Engineer: The target is a MaoC-like domain-containing protein from Myxococcota: MPIPDDFEQESLYAPSQWYVHDVLEIDRDGDRVVALIDTNRIGELVEAQRPWPGHEPHLPGAVAIQVTGTLGNLHALYVLGLKASEGWVGYGTHVRDARFRKMGRIGPPIHATLTATRKRQMQGVWFVNYRFVFEQDGEPVYESEQTAAWRRHPGAAS

The starting minibinder is: ETKKELDISLEELEDKYKDSDNYFSIQNGDYIIFQVVDPDDYLDSTFYVSDLKTGKLYEVLDDDTFTLN

Structure prediction before any mutation:
């Protein structure tokens, strides 16, 4: 499935900074989002990698972290119903067990999975716990456990 | 029972966790919400809510949803 049309309207970042190029699954009951990273479309952070011996083109760690944010935004919008147009914004709060299991390669696509393992609403603020697993050719390349807080800002639009 | 009022001030709570790597706070309207994450199990957090109008501080006992009136 292509990225849903209203995500561009509601996302916290412009499309160039999503690093997600297709959404493969949104499971509302299972709190699960699966998206595709087209490693050939990452852009400057791969193009800037100097070709030192042993420094092959690869998935930048910074892109992996940014993709966790894009996945969190997809979950917030399509599972929790939290719209930026209604004043909702979110922030990452902790990254706990980030592991780069294998070098992500340029060429084969990466399947990036978010599972929201806990959702709590405390005085109007959503606190969400996530597990992330990114796979390439069936092998894990990145995984982490992360948390975020989502809050609605007051204003005319909210 | 969804909450327990604490006898300590907001400053005392902040002092307790000021050197911790496992807390986060955020203000929403007249409330400050504190999350203290268990360093051994990220799914296990303790929440506190400071009501800025009354000066009262609460420990949240409800697991999924909590709102002061």
């Amino acid at each position: 499935m292509p990225i849903p049309d209203d995500f561009e309207q509601e996302s916290l970042y412009a499309p160039s900074q999503w690093y997600v190029h297709d959404v493969l699954e949104i499971d509302r009951d299972g709190d699960r989002v699966v998206a595709l990273i087209d490693t050939n479309r990452i852009g400057e952070l791969v193009e800037a990698q100097r070709p030192w011996p042993g420094h092959e083109p690869h998935l930048p760690g910074a892109v992996a972290i940014q993709v966790t944010g894009t996945l969190g935004n997809l979950h917030a919008l399509y599972v929790l119903g939290l719209k930026a147009s209604e004043g909702w914004v979110g922030y990452g709060t902790h990254v706990r067990d980030a592991r780069f299991r294998k070098m992500g390669r340029i060429g084969p696509p990466i399947h990036a999975t978010l599972t929201a393992t806990r959702k709590r609403q405390m005085q109007g603020v959503w606190f969400v716990n996530y597990r992330f697993v990114f796979e390439q050719d069936g092998e894990p390349v990145y995984e982490s456990e992360q948390t975020a807080a989502w809050r609605r800002h007051p204003g005319a639009a909210s | 029972e969804t909450k327990k009022e604490l006898d300590i001030s907001l400053e005392e709570l902040e002092d307790k966790y000021k050197d911790s790597d496992n807390y986060f706070s955020i203000q929403n309207g007249d409330y400050i919400i504190f999350q203290v994450v268990d360093p051994d199990d990220y799914l296990d957090s303790t929440f506190y809510v400071s009501d800025l109008k009354t000066g009262k501080l609460y420990e949240v006992l409800d697991d999924d949803t909590f709102t002061l009136n």

Where do they meet?

Analyst: Mostly on the target's strands, at Thr93, His94, Arg96, the stretch from Thr117 to Asn129 with its Gln123 loop, and Glu145 to Arg152. All structures and outcomes here are computed, not measured. Each mutant is compared with the parent sequence, the best design so far.

Engineer: Binder loop residue Leu68 hydrogen-bonds through its backbone to target Gln123. Is binding lost with Leu68 to Thr?

Analyst: Yes, predicted binding declines. The mutant has no reliable pose, so the cause is unclear.

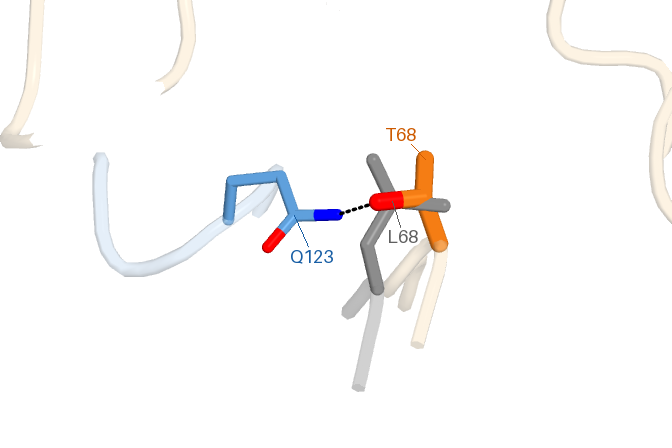
Leu68 to Thr near Gln123, with the old side chain gray, the new orange and target residues blue. Only one of the repeated predictions is pictured each time, with dashes for its possible hydrogen bonds; some don't hold up in repeat predictions, and the text doesn't count them.

Engineer: Binder loop residue Asp64 salt-bridges target Arg118 and pairs backbones with Gln121. Is Asp64 to Glu, with Leu68 to Ala, neutral?

Analyst: No, it's predicted to be detrimental. Ala68 keeps its backbone bond, but Glu64 loses the salt bridge and pairing, perhaps because it is too long.

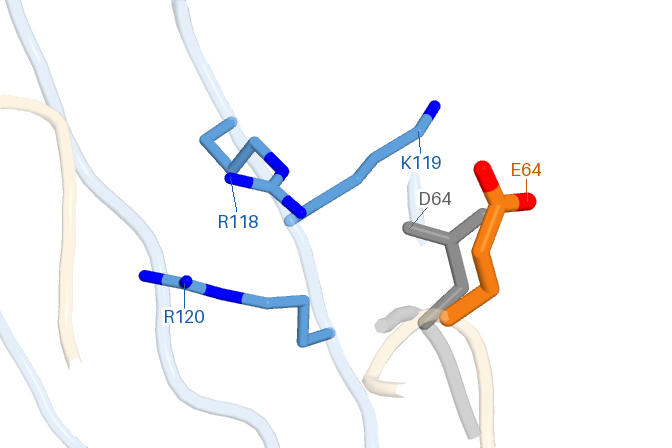
Asp64 to Glu near target Arg118, Lys119 and Arg120.

Engineer: On a binder strand, Ser45 grazes target Arg120, while Phe47 packs against Arg120, Met122 and Phe127. With Ser45 to Phe and Phe47 to Trp, is the complex more or less stable?

Analyst: Less stable, as modelled. Trp47 keeps those partners and Phe45 reaches target Thr147, but contacts with Glu145 and Arg118 disappear elsewhere. The added bulk may shift the binder.

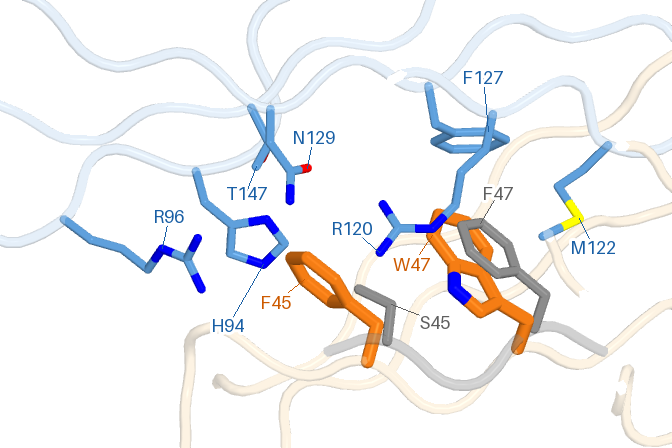
Ser45 to Phe and Phe47 to Trp near target Arg120, Met122, Phe127 and Thr147.

Engineer: Binder strand residue Tyr31 rests on target Gln123, and loop residue Leu43 on Asn129. Is binding lost with Tyr31 to His and Leu43 to Val?

Analyst: No, it's predicted to be preserved. His31 adds a hydrogen bond to Gln123, while Val43 trades Asn129 for a backbone bond to target Arg120.

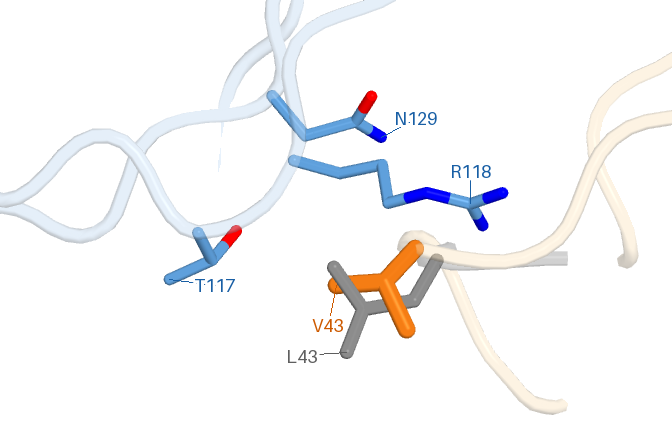
Leu43 to Val near target Thr117, Arg118 and Asn129.

Engineer: Binder loop residue Asn22 brushes target His94. Is Asn22 to Leu neutral?

Analyst: Yes, neutral in the prediction. Leucine stays just as peripheral, which likely explains it.

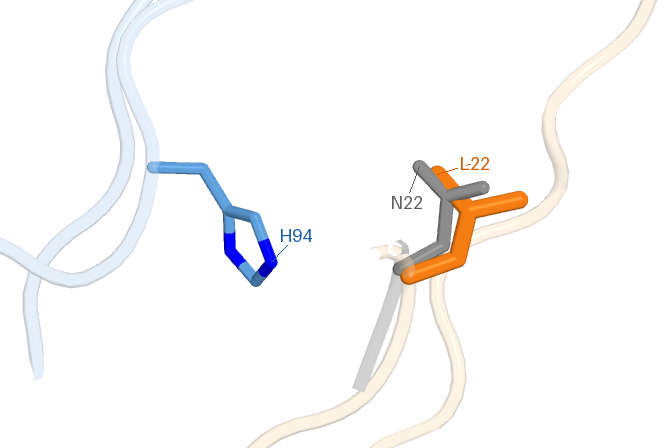
Asn22 to Leu near target His94.

Engineer: Binder strand residue Phe24 covers target Thr93, Phe127 and Ala149, and loop residue Thr67 skims Gln123. How stable is the complex with Phe24 to Leu and Thr67 to Met?

Analyst: About equally stable, as computed. Leu24 sits on target Thr93 and His94, while Met67 packs against Gln123. The binder's Ile26 picks up Phe127, possibly compensating.

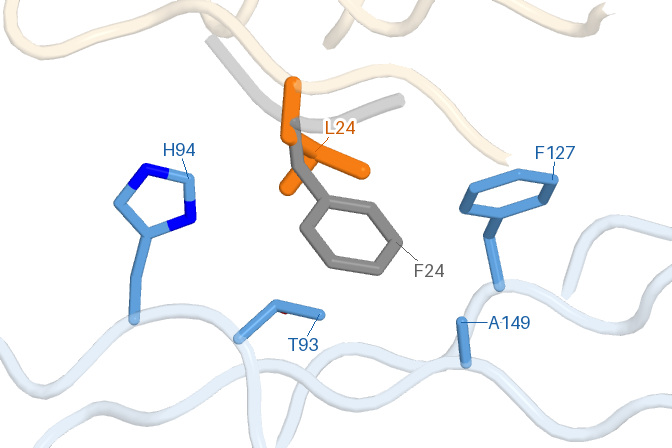
Phe24 to Leu near target Thr93, His94, Phe127 and Ala149.

Engineer: Binder loop residue Asp38 hardly meets target Arg96. Is binding lost with Asp38 to Glu plus Leu43 to Asn, at the Asn129 contact?

Analyst: No, a gain is predicted, and this becomes the parent sequence. Glu38 makes a backbone hydrogen bond with target Arg96. Asn43 hydrogen-bonds to Thr117 and makes a backbone bond with Arg120. An amide plausibly suits this polar patch, though either replacement could be responsible.

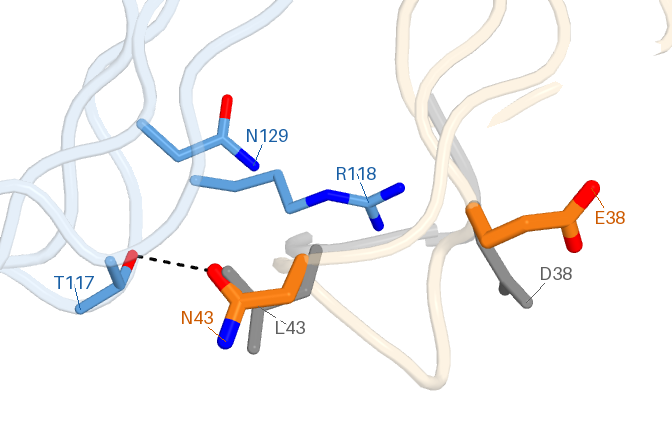
Leu43 to Asn and Asp38 to Glu, with target Thr117, Arg118 and Asn129.

Engineer: Binder strand residue Ile26 touches target Tyr91, Val125 and Arg151. Loop residue Tyr42 lies on Arg96 and Glu145, with a backbone bond to Asn129. Is Ile26 to Phe, with Tyr42 to Pro, neutral?

Analyst: No, it's expected to be detrimental. Pro42 keeps those contacts, while Phe26 loses Tyr91. Ring bulk or proline's rigidity could be the cause.

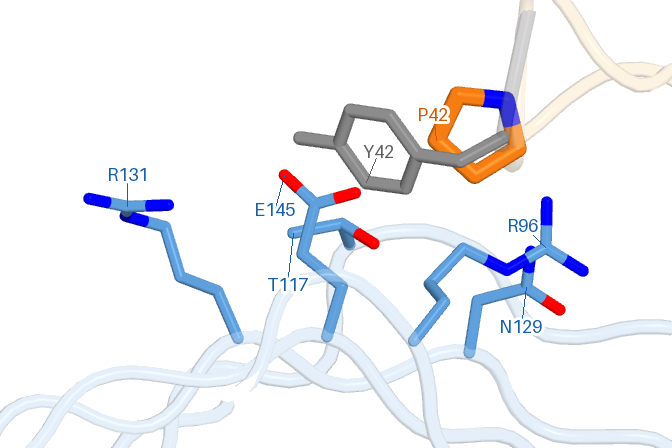
Tyr42 to Pro near target Arg96, Asn129 and Glu145.

Engineer: Binder strand residue Ile33 packs against target Met122, Gln123 and Phe127. What does Ile33 to Thr do to stability?

Analyst: The modelled complex is less stable. Only the Phe127 contact remains there, suggesting threonine is too small and polar for this greasy patch.

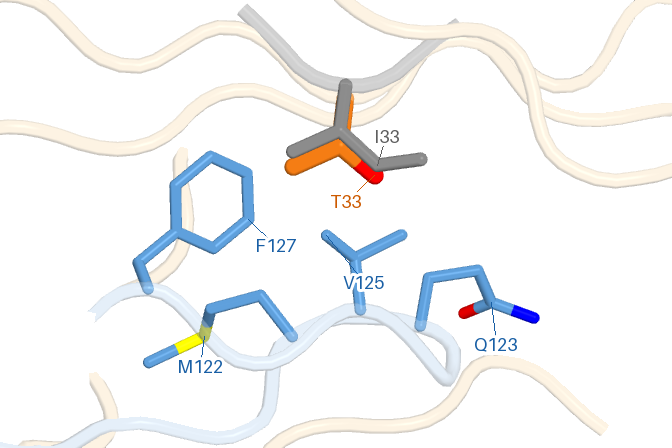
Ile33 to Thr near target Met122, Gln123, Val125 and Phe127.

Engineer: Binder strand residue Val37 barely reaches target His94. Is binding lost with Val37 to Ile?

Analyst: No, predicted binding improves, and the parent sequence takes Ile37. The extra carbon apparently closes a gap, packing against His94, while binder Asp21 and Tyr23 gain backbone bonds to that histidine.

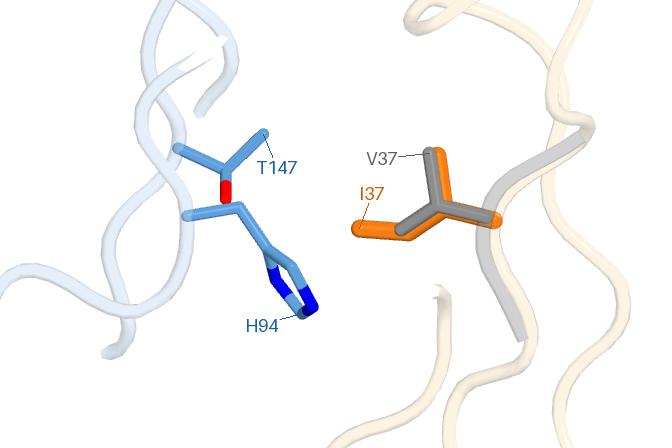
Val37 to Ile near target His94 and Thr147.

Engineer: Binder Tyr42 still lies on target Arg96 and Glu145. Is Tyr42 to Met neutral?

Analyst: Yes, computed binding holds. Methionine keeps the contacts and adds target Gln146 and Thr147, so the ring seems dispensable.

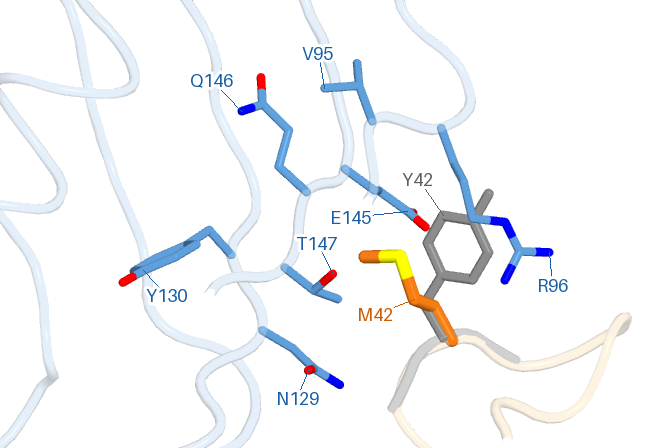
Tyr42 to Met near target Arg96, Asn129, Glu145, Gln146 and Thr147.

Engineer: Binder Ile26 now touches target Val125, Phe127 and Arg151, and Leu68 still bonds to Gln123. How stable is the complex with Ile26 to Phe and Leu68 to Phe?

Analyst: Far less stable, by prediction. Phe68 adds packing on Gln123, but Phe26 trades Phe127 for target Tyr91, and binder Phe24 loses Phe127 and Ala149. Neighboring rings may crowd each other, although Phe26 is never tried alone.

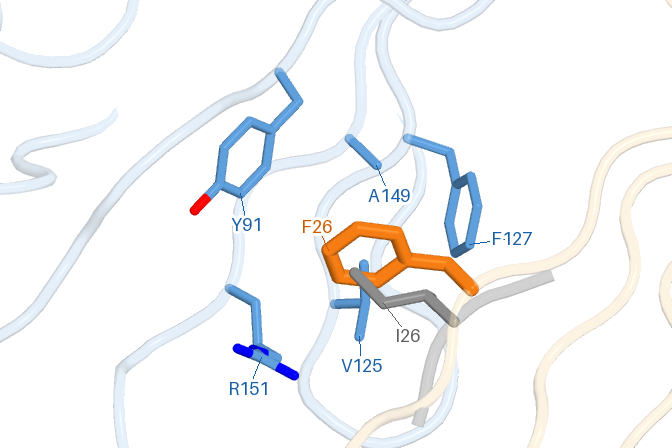
Ile26 to Phe near target Tyr91, Val125, Phe127, Ala149 and Arg151.

Engineer: Binder Ile33 rests on target Gln123 and Phe127. Asn43 hydrogen-bonds to Thr117 and Asn129, with backbone bonds to Arg118 and Arg120. Is binding lost with Ile33 to Met and Asn43 to Asp?

Analyst: Yes, predicted binding falls sharply. Met33 adds target Met122 and Val125, but Asp43 retains only the Thr117 bond and nearby packing. The longer methionine might disturb the fit, but the effects aren't separable.

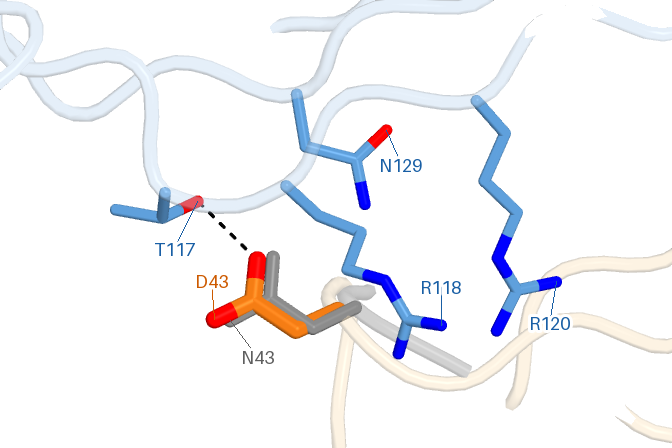
Asn43 to Asp near target Thr117, Arg118, Arg120 and Asn129.

Engineer: Binder strand residue Tyr23 makes a backbone bond with target His94, and loop residue Asp63 with Arg118. Is Tyr23 to Thr, with Asp63 to Gly, neutral?

Analyst: No, it's predicted to be beneficial, and both enter the parent sequence. Those bonds vanish, while binder Asp64 gains packing on target Arg120. Glycine may let the loop settle, but the contacts don't really explain the gain.

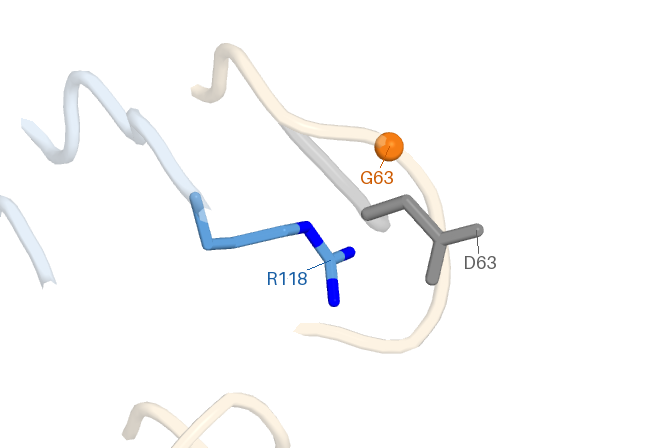
Asp63 to Gly near target Arg118.

Engineer: Binder Phe47 still spans target Arg120, Met122 and Phe127. Is the complex more or less stable with Phe47 to Ala?

Analyst: Much less stable, as modelled. Alanine reaches only Met122, probably leaving a cavity where the ring was.

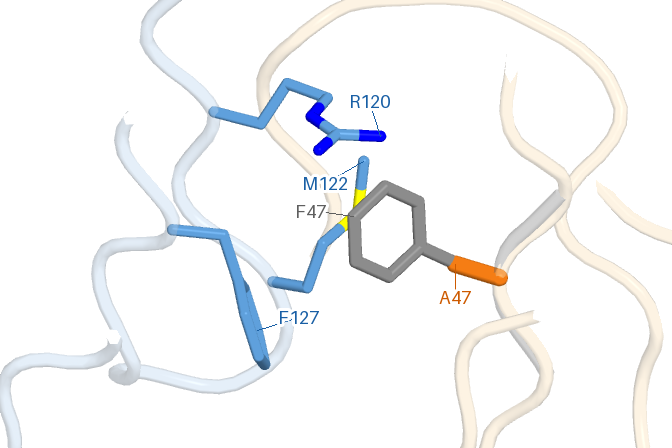
Phe47 to Ala near target Arg120, Met122 and Phe127.

Engineer: Binder Asp64 holds target Arg118, Arg120 and Gln121. Is binding lost with Asp64 to Phe?

Analyst: Yes, a decline is predicted. The backbone pairing survives and the ring finds target Lys119 and Trp126, apparently a poor exchange for the salt bridge.

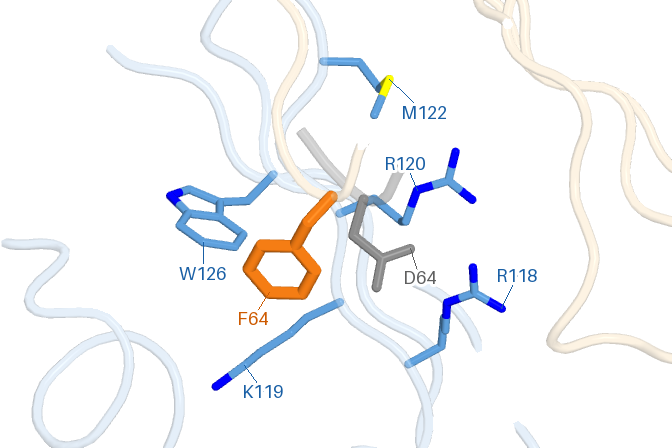
Asp64 to Phe near target Arg118, Lys119, Arg120 and Trp126.

Engineer: Binder Asn43 bonds to target Thr117, Arg118 and Arg120, while Thr67 skims Gln123. Is Asn43 to Asp, with Thr67 to Glu, neutral?

Analyst: Yes, neutral as computed. Asp43 keeps those bonds and adds target Asn129, and Glu67 packs against Gln123. Aspartate can therefore fit, which casts suspicion on Met33 earlier, though the parent sequence differs.

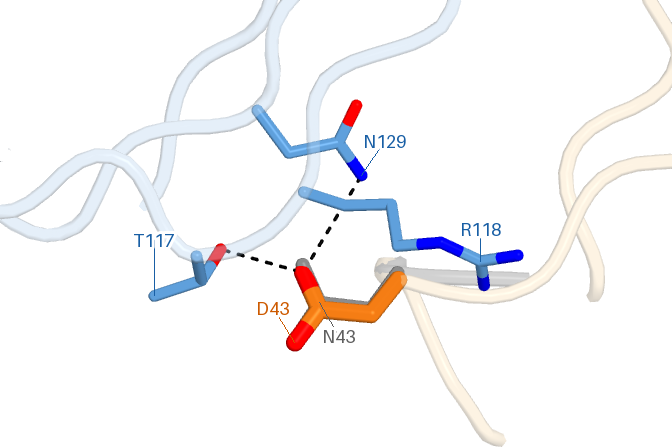
Asn43 to Asp near target Thr117, Arg118 and Asn129.

Engineer: Binder Asn43 retains that network, and Gly63 grazes target Met122. How stable is the complex with Asn43 to Leu and Gly63 to Asp?

Analyst: Less stable, the prediction says. Asp63 salt-bridges target Arg118, but Leu43 loses the hydrogen bonds to Thr117 and Arg120. That fits a polar preference at 43 without isolating it.

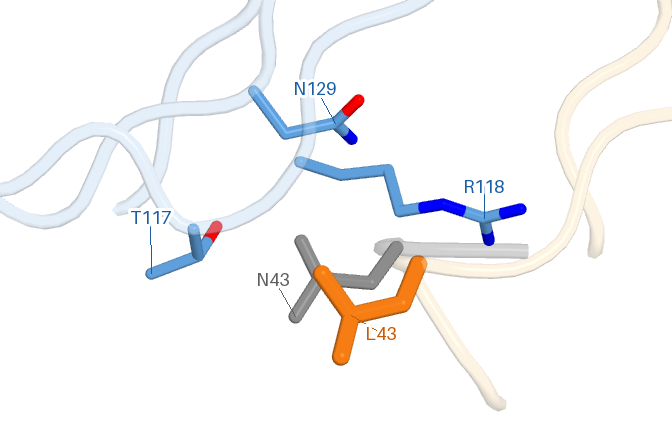
Asn43 to Leu near target Thr117, Arg118 and Asn129.

Engineer: On the binder's strands, Asn28 bonds to target Gln123's backbone and touches Val125 and Arg151, while Val49 rests on Gln123. Is binding lost with Asn28 to Thr and Val49 to Ile?

Analyst: No, it's expected to be preserved. Thr28 swaps the hydrogen bond for packing, perhaps an even trade, and Ile49 hardly contacts Gln123.

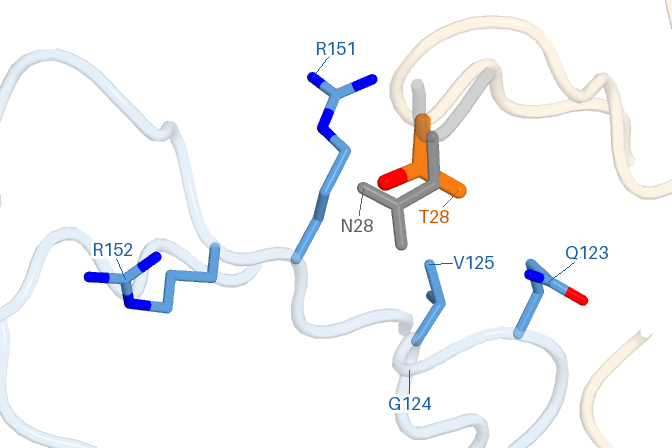
Asn28 to Thr near target Gln123, Val125 and Arg151.

Engineer: Which design is best overall?

Analyst: The one carrying Thr23, Ile37, Glu38, Asn43 and Gly63. Its modelled interface is confident, and its predicted binding far exceeds the starting design's: ETKKELDISLEELEDKYKDSDNTFSIQNGDYIIFQVIEPDDYNDSTFYVSDLKTGKLYEVLDGDTFTLN

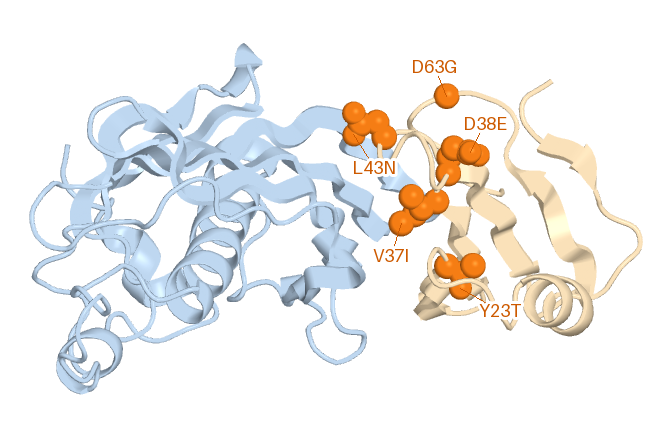
The final complex, with the target pale blue, the binder pale orange and changed side chains as orange spheres.

Engineer: What does this target want from a binder?

Analyst: The predictions favor fitted hydrophobic side chains over the target's Met122, Val125 and Phe127, supplied by binder Phe47, Ile33 and Ile26, with Ile37 against target His94. Along the polar edge, they favor Asn or Asp at binder position 43 near target Thr117, and Asp64 opposite Arg118. The binder's tail, at 64, 66 and 68, supplies backbone bonds to target Gln121 and Gln123. Binder position 22 accepts leucine, and 42 methionine.

They disfavor shrinking binder Phe47 or Ile33, giving up Asp64's salt bridge, and replacing Leu68. Larger rings at 26, 45 and 47 also fare poorly, though only in paired replacements. Extra contacts alone don't ensure better predicted binding.